# Substitutions in a minibinder against a Knr4/Smi1-like protein

The target is a Knr4/Smi1-like domain-containing protein from Actinomycetes.

Target sequence: MSRLGSTAAEHLAALGTVAIEPGLSEAELTGIEAEFGFAFADDHRAFLAAGLPVGGTWPDWRDAGRRSLATRLQLPVDGILFAVEWRDFWDDGWGARPARMRDALRTAKYRLDRVPRMVPVCSHHYLPAGVPGHPVLSIYQTAISVCAADLLDYIDREQRPDARPVATPTVAFWSDHVS

Starting binder sequence: HDDDDEEEERRYRKDKFLLVQLILRVLPIPSKYADDLLDEMDDMDADELRDLLNALRAIKRRQRRRNDDDDDDDDD

Modelled complex:
Amino acid sequence: MSRLGSTAAEHLAALGTVAIEPGLSEAELTGIEAEFGFAFADDHRAFLAAGLPVGGTWPDWRDAGRRSLATRLQLPVDGILFAVEWRDFWDDGWGARPARMRDALRTAKYRLDRVPRMVPVCSHHYLPAGVPGHPVLSIYQTAISVCAADLLDYIDREQRPDARPVATPTVAFWSDHVS
Amino acid sequence: HDDDDEEEERRYRKDKFLLVQLILRVLPIPSKYADDLLDEMDDMDADELRDLLNALRAIKRRQRRRNDDDDDDDDD
Repeated sequence: MSRLGSTAAEHLAALGTVAIEPGLSEAELTGIEAEFGFAFADDHRAFLAAGLPVGGTWPDWRDAGRRSLATRLQLPVDGILFAVEWRDFWDDGWGARPARMRDALRTAKYRLDRVPRMVPVCSHHYLPAGVPGHPVLSIYQTAISVCAADLLDYIDREQRPDARPVATPTVAFWSDHVS
Repeated sequence: HDDDDEEEERRYRKDKFLLVQLILRVLPIPSKYADDLLDEMDDMDADELRDLLNALRAIKRRQRRRNDDDDDDDDD
């Protein structure tokens, strides 16, 4: 398991700002991955194995209902689809935007079904599935930015001044829309 | 299939998405209560949903004013 992830969990627990339940077991982690069809990045997986934060906008992978978890997992994509419908968003790589909204949404859904899965860490902050050591992305509809250089940096920023992270995201689609 | 019904349904879906975003990403609503609230929203009519959305936006505005360092664009 990743030392970055376990160190991040230790740092979060030391802050005393959020309730920490016992970490997810290997069976629980594997069950989540099978149920929702993704693999946690190794550092994200180690973070959740070391301790499960609950409360605020932290996803409760153990006790939350499956509806809210499934919804959190879809929100990055659903936020883009919202922007296609209500904010005139269109990705340059999707070809010409269809004239009818139904067709535009169908094209966007097809394309978005094939982008890397973004897995919620907390609130609107995400790590890509299966990519260890990746920067944490803030994804709020089409407002996309790097908010931390990695998961440990993300946890430690609660106590730091507003230094901007220096990190290059490497996930298709999402990285192209970082501003 | 009626134009008025389609526009009302589209508006309802818009309001529901904005509520879901507030509940799960913005407001500190405990995760264990999130499913209950989402389930209650399924039984709301358009007026009730809009009233809930306006109430949660008011709560967000009070929290934003108290923090006053946030300079993000508000999408709701």

All structures and binding outcomes here come from computation, and none from experiment.

## K14I and V26W

What happens when binder Lys14 becomes isoleucine and Val26 becomes tryptophan?

Result: Predicted affinity falls sharply. In the starting design, Lys14 rests against target Phe82 and Trp86, while Val26 only grazes target Thr57. The variant cannot be placed reliably, and either substitution could be responsible.

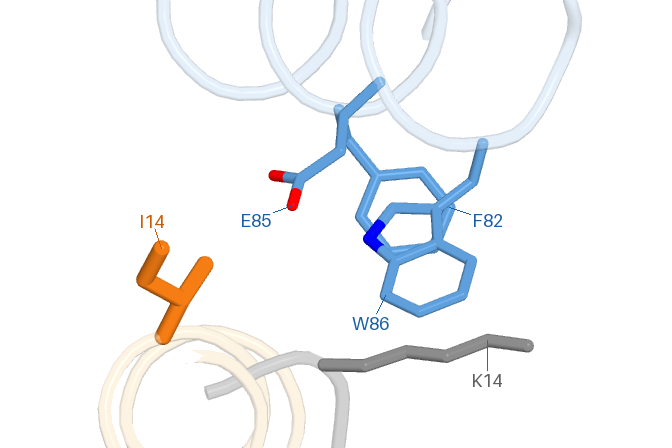
K14I overlaid on the earlier pose near target Phe82, Glu85 and Trp86, with the old side chain gray, the new one orange and target residues blue. Each close-up shows one of several predicted models, with close polar atoms joined by dashes; the text follows the consensus of the predictions, so the two can differ.

## R25M

How does methionine fare in place of binder Arg25?

Result: The substitution is predicted to be strongly deleterious. Arg25 lies against target His124 and Tyr140, and its backbone hydrogen-bonds to Ser123. Methionine yields no dependable pose, perhaps because it lacks arginine's flat, hydrogen-bonding end.

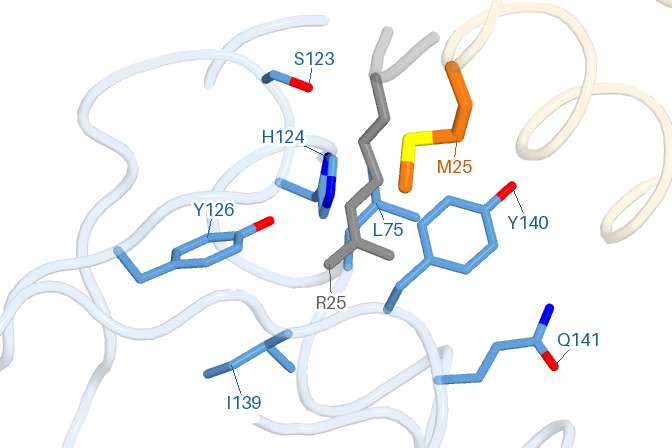
R25M overlaid on the earlier pose near target Ser123, His124 and Tyr140.

## R13Q and D35Y

What follows from changing binder Arg13 to glutamine and Asp35 to tyrosine?

Result: Predicted affinity drops steeply. Arg13 forms a salt bridge with target Glu85, and Asp35 hydrogen-bonds to Ser68 and the target backbone from Arg66 to Ser68. The new pose is uncertain. Tyrosine may fit that polar site poorly, but its effect is not isolated.

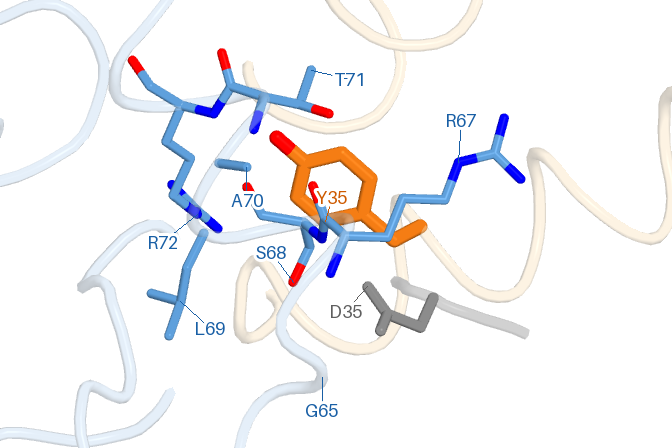
D35Y overlaid on the earlier pose near target Gly65, Arg67 and Ser68.

## K14F and S31T

What do phenylalanine at binder position 14 and threonine at 31 do?

Result: The pair is predicted to be highly deleterious. Lys14 originally meets target Phe82 and Trp86, and Ser31 meets Asp60, but no trustworthy complex emerges for the variant. Both designs that replace Lys14 carry a second substitution, so its importance remains unsettled.

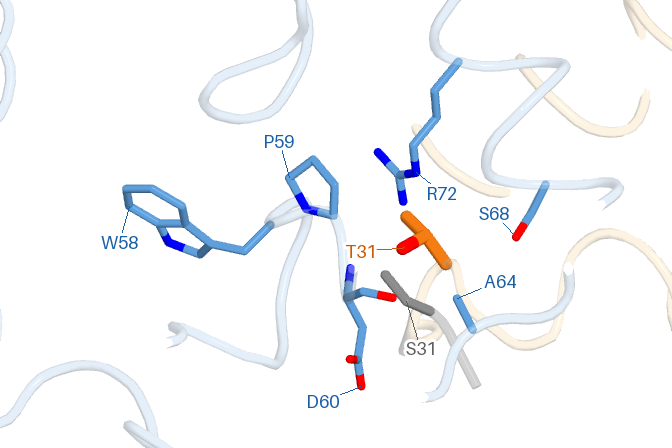
S31T overlaid on the earlier pose near target Asp60, Ala64 and Arg72.

## K16E

What is the effect of reversing the charge of binder Lys16?

Result: Predicted affinity falls a long way. Lys16 sits near target Arg67, another positive charge, so glutamate might be expected to attract it. Yet the variant has no reliable placement, which the original contacts do not explain.

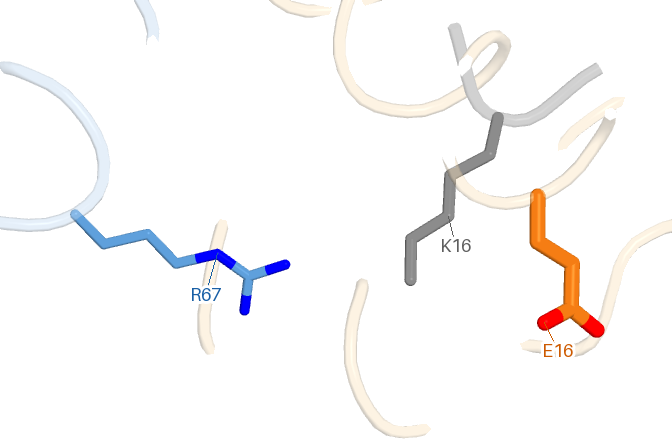
K16E overlaid on the earlier pose near target Arg67.

## L38Y and D39Q

How does the binder respond to tyrosine for Leu38 and glutamine for Asp39?

Result: This design is predicted to be strongly deleterious. Leu38 lies against target Arg67 and Ser68, and Asp39 forms a salt bridge with Arg67. The variant adopts a different pose, with Tyr38 against target His124 and Gln39 lacking a consistent partner. Added bulk, lost charge or both may dislodge the binder's second helix.

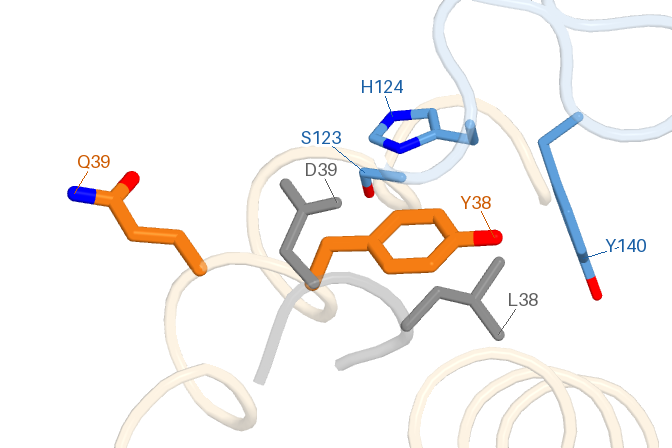
L38Y and D39Q, with the old binder overlaid on the new pose, near target Ser123, His124 and Tyr140.

## R13Y

What does tyrosine do in place of binder Arg13?

Result: The substitution is predicted to be neutral, and the working design stays unchanged. The salt bridge to target Glu85 disappears, and Tyr13 finds no lasting contact. That bridge seems dispensable, possibly because binder Arg10 also pairs with Glu85.

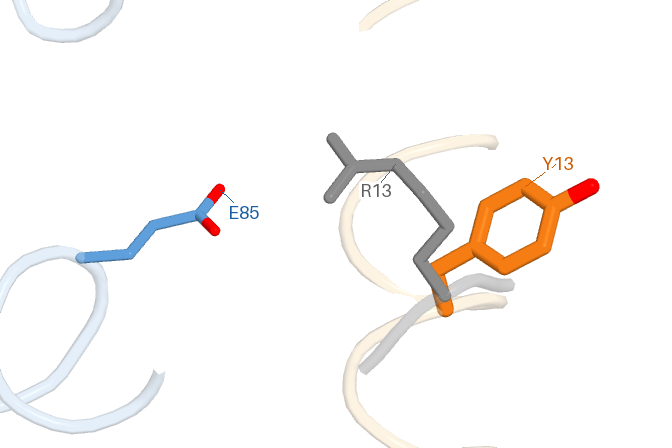
R13Y beside target Glu85.

## D42Q and D75H

What happens when binder Asp42 becomes glutamine and Asp75 becomes histidine?

Result: Predicted affinity falls heavily. Asp42 forms a salt bridge with target Arg67, while the backbone of Asp75, in the binder's tail, hydrogen-bonds to target Arg87. The variant's position is unresolved. Losing negative charge near these arginines may matter, though the two effects cannot be separated.

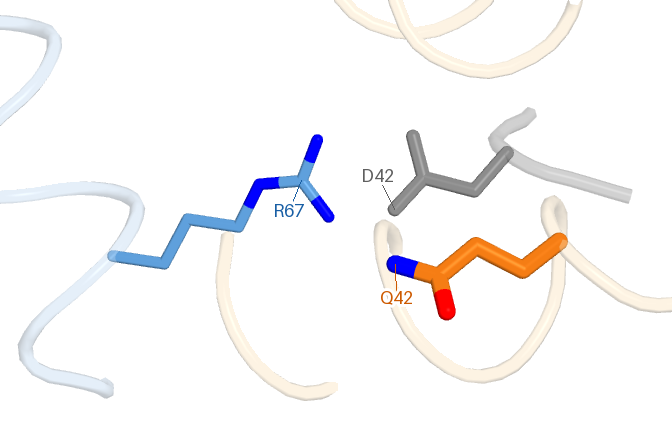
D42Q overlaid on the earlier pose near target Arg67.

## K16R and D76E

How do arginine for binder Lys16 and glutamate for Asp76 compare?

Result: Predicted affinity is about level, and neither substitution is kept. Arg16, like the lysine, places a positive charge near target Arg67. Neither acid at position 76 holds a stable contact.

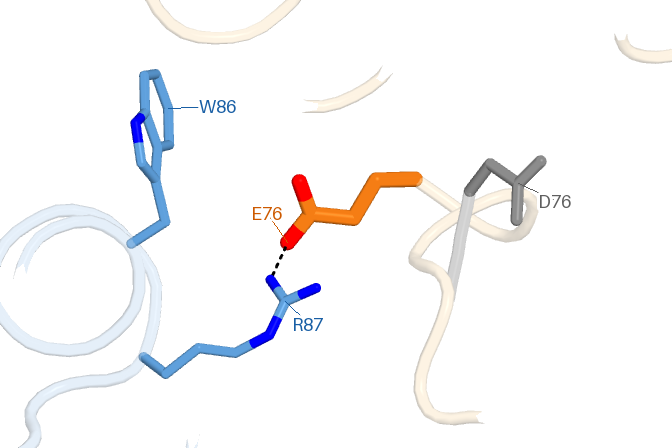
D76E, with the old binder overlaid on the new pose, near target Trp86 and Arg87.

## V20S and S31D

What comes of serine for binder Val20 and aspartate for Ser31?

Result: The pair is predicted to be beneficial, and both substitutions enter the working design. Position 20 only brushes target Thr71, and now Leu75. Where Ser31 simply rested against target Asp60, Asp31 also touches Ala64, hydrogen-bonds to the Asp60 backbone and forms a salt bridge with Arg72. These polar links plausibly explain the gain, although Ser20 may contribute. Elsewhere, binder Asp76 gains a salt bridge to target Arg87, and binder Asp35 loses its bond to the Arg66 backbone.

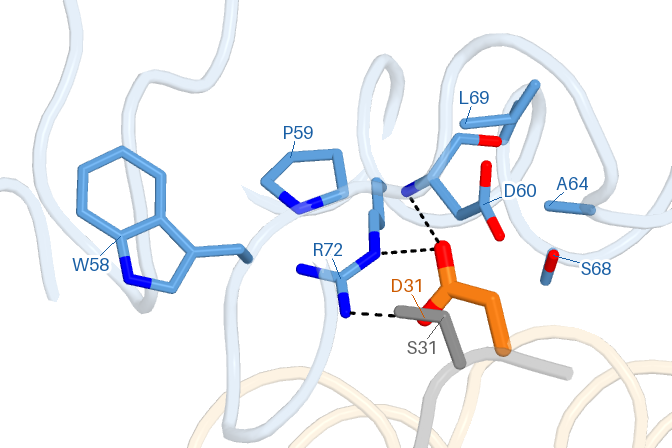
S31D among target Asp60, Ala64 and Arg72.

## L38V

What changes when binder Leu38 is shortened to valine?

Result: Predicted affinity falls markedly. Val38 still touches target Arg67 and Ser68, but its backbone hydrogen bond to Arg67 is gone. Binder Asp35 loses its bond to the Ser68 backbone, and Asp39 its salt bridge to Arg67. Leucine's shape and stronger helix preference may keep these neighbors aligned.

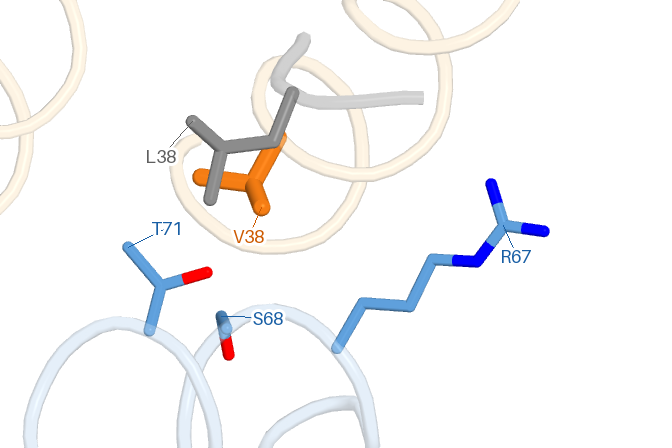
L38V beside target Arg67, Ser68 and Thr71.

## L27M and D31L

What do methionine for binder Leu27 and leucine for Asp31 bring?

Result: Together they are predicted to be severely deleterious. Met27 settles against target Gly56 and Thr57, where Leu27 only skimmed Thr57. Leu31, however, retains none of the aspartate's contacts. The pose shifts, and binder Leu24 loses its backbone bond to target Arg72. Removing the charge is a plausible cause, though Met27 may share responsibility.

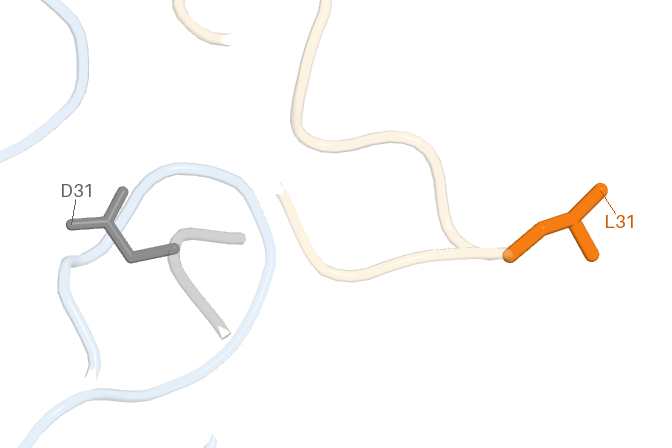
L27M and D31L's position 31, with the old binder overlaid on the new pose and no target residue near enough to draw.

## P28N

How does asparagine behave in place of binder Pro28?

Result: Predicted affinity declines steeply. Pro28, in the loop between helices, makes only glancing contact with target Gly56 in the working design. Asn28 hydrogen-bonds to target Arg87 in a different pose altogether. Proline's rigidity may therefore matter more than its contact.

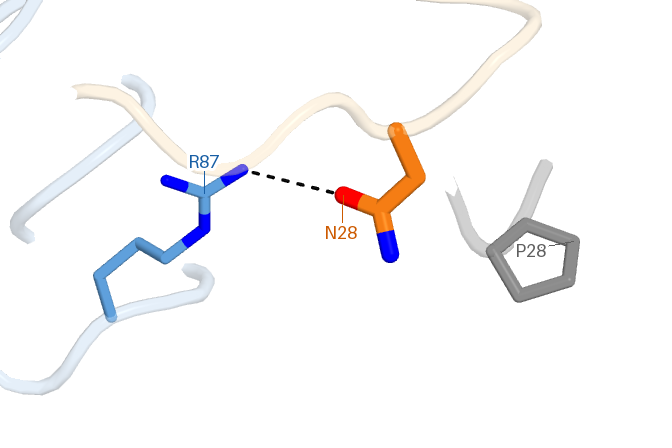
P28N, with the old binder overlaid on the new pose, near target Arg87.

## L24Q

What is the effect of glutamine in place of binder Leu24?

Result: The substitution is predicted to be strongly deleterious. Gln24 keeps leucine's contacts with target Thr71, Arg72 and Leu75 and adds hydrogen bonds to Ser68 and Arg72. Meanwhile, binder Arg25 loses a hydrogen bond to target Tyr126. The new bonds may not repay the cost of taking a polar amide out of water.

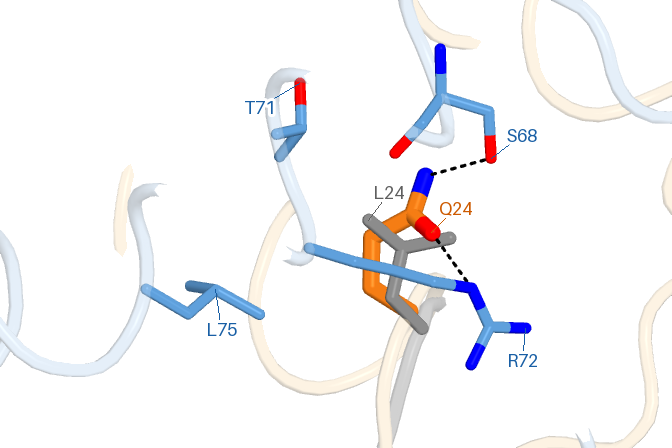
L24Q among target Ser68, Thr71, Arg72 and Leu75.

## D31I

What happens when binder Asp31 becomes isoleucine?

Result: Predicted affinity falls sharply. Ile31 makes only faint contacts, without the salt bridge to target Arg72 or the hydrogen bond to the Asp60 backbone. Binder Leu24 and Arg25 lose hydrogen bonds too. This lone substitution supports the inference that aspartate's polar links help seat the binder.

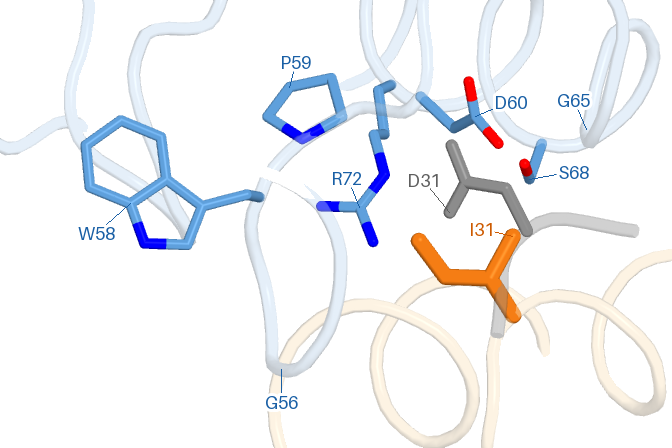
D31I near target Trp58, Asp60 and Arg72.

## R25W

How does tryptophan fare in place of binder Arg25?

Result: Predicted affinity rises, and Trp25 joins the working design. Like Arg25, it lies against target Leu75, Ser123, His124, Tyr126 and Tyr140 and hydrogen-bonds to Ser123 and Tyr126. It trades a hydrogen bond to the Ile139 backbone for one to the Ser123 backbone, and packs against Ile139. Binder Asp76 loses its salt bridge to target Arg87. A broad ring with a hydrogen-bond donor seems to suit this aromatic pocket, consistent with methionine's poor showing.

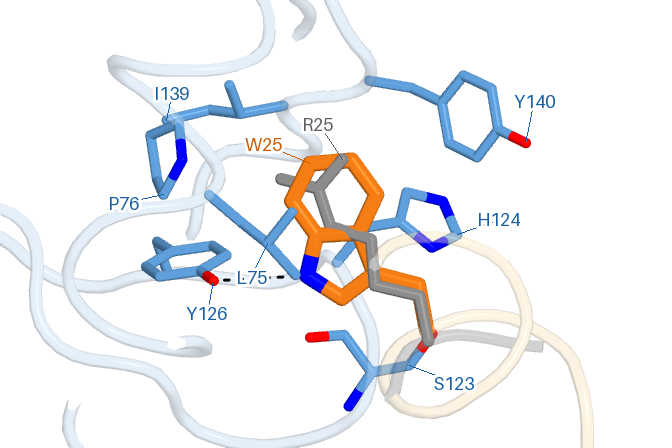
R25W among target Leu75, Ser123, His124, Tyr126, Ile139 and Tyr140.

## The final design and the target's preferences

The best design carries V20S, S31D and R25W. It has a confidently modelled interface and higher predicted affinity than the start.

Final binder sequence: HDDDDEEEERRYRKDKFLLSQLILWVLPIPDKYADDLLDEMDDMDADELRDLLNALRAIKRRQRRRNDDDDDDDDD

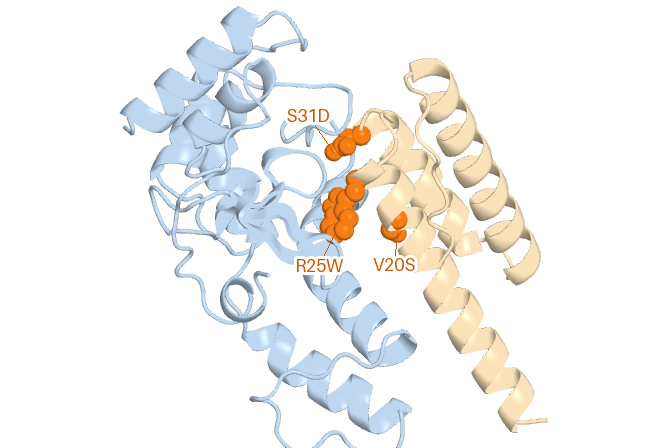
The final complex, with the target pale blue, the binder pale orange and side chains that differ from the start as orange spheres.

On the binder's first helix, the predictions favor hydrophobic leucine at 24, against target Thr71, Arg72 and Leu75, and tryptophan at 25, among Tyr126, Ile139 and Tyr140. Binder Arg10, Phe17, Leu18 and Gln21 also carry contacts but are never varied. Arg13's salt bridge appears optional.

On the second helix, they favor aspartate at 31, facing target Arg72, and leucine at 38. Binder Asp35, Asp39 and Asp42 gather around target Arg67 and look worth keeping, although each is replaced only alongside another substitution.

The predictions argue against glutamate at binder position 16, glutamine at 24, methionine at 25, asparagine for Pro28, aliphatic side chains at 31 and valine at 38.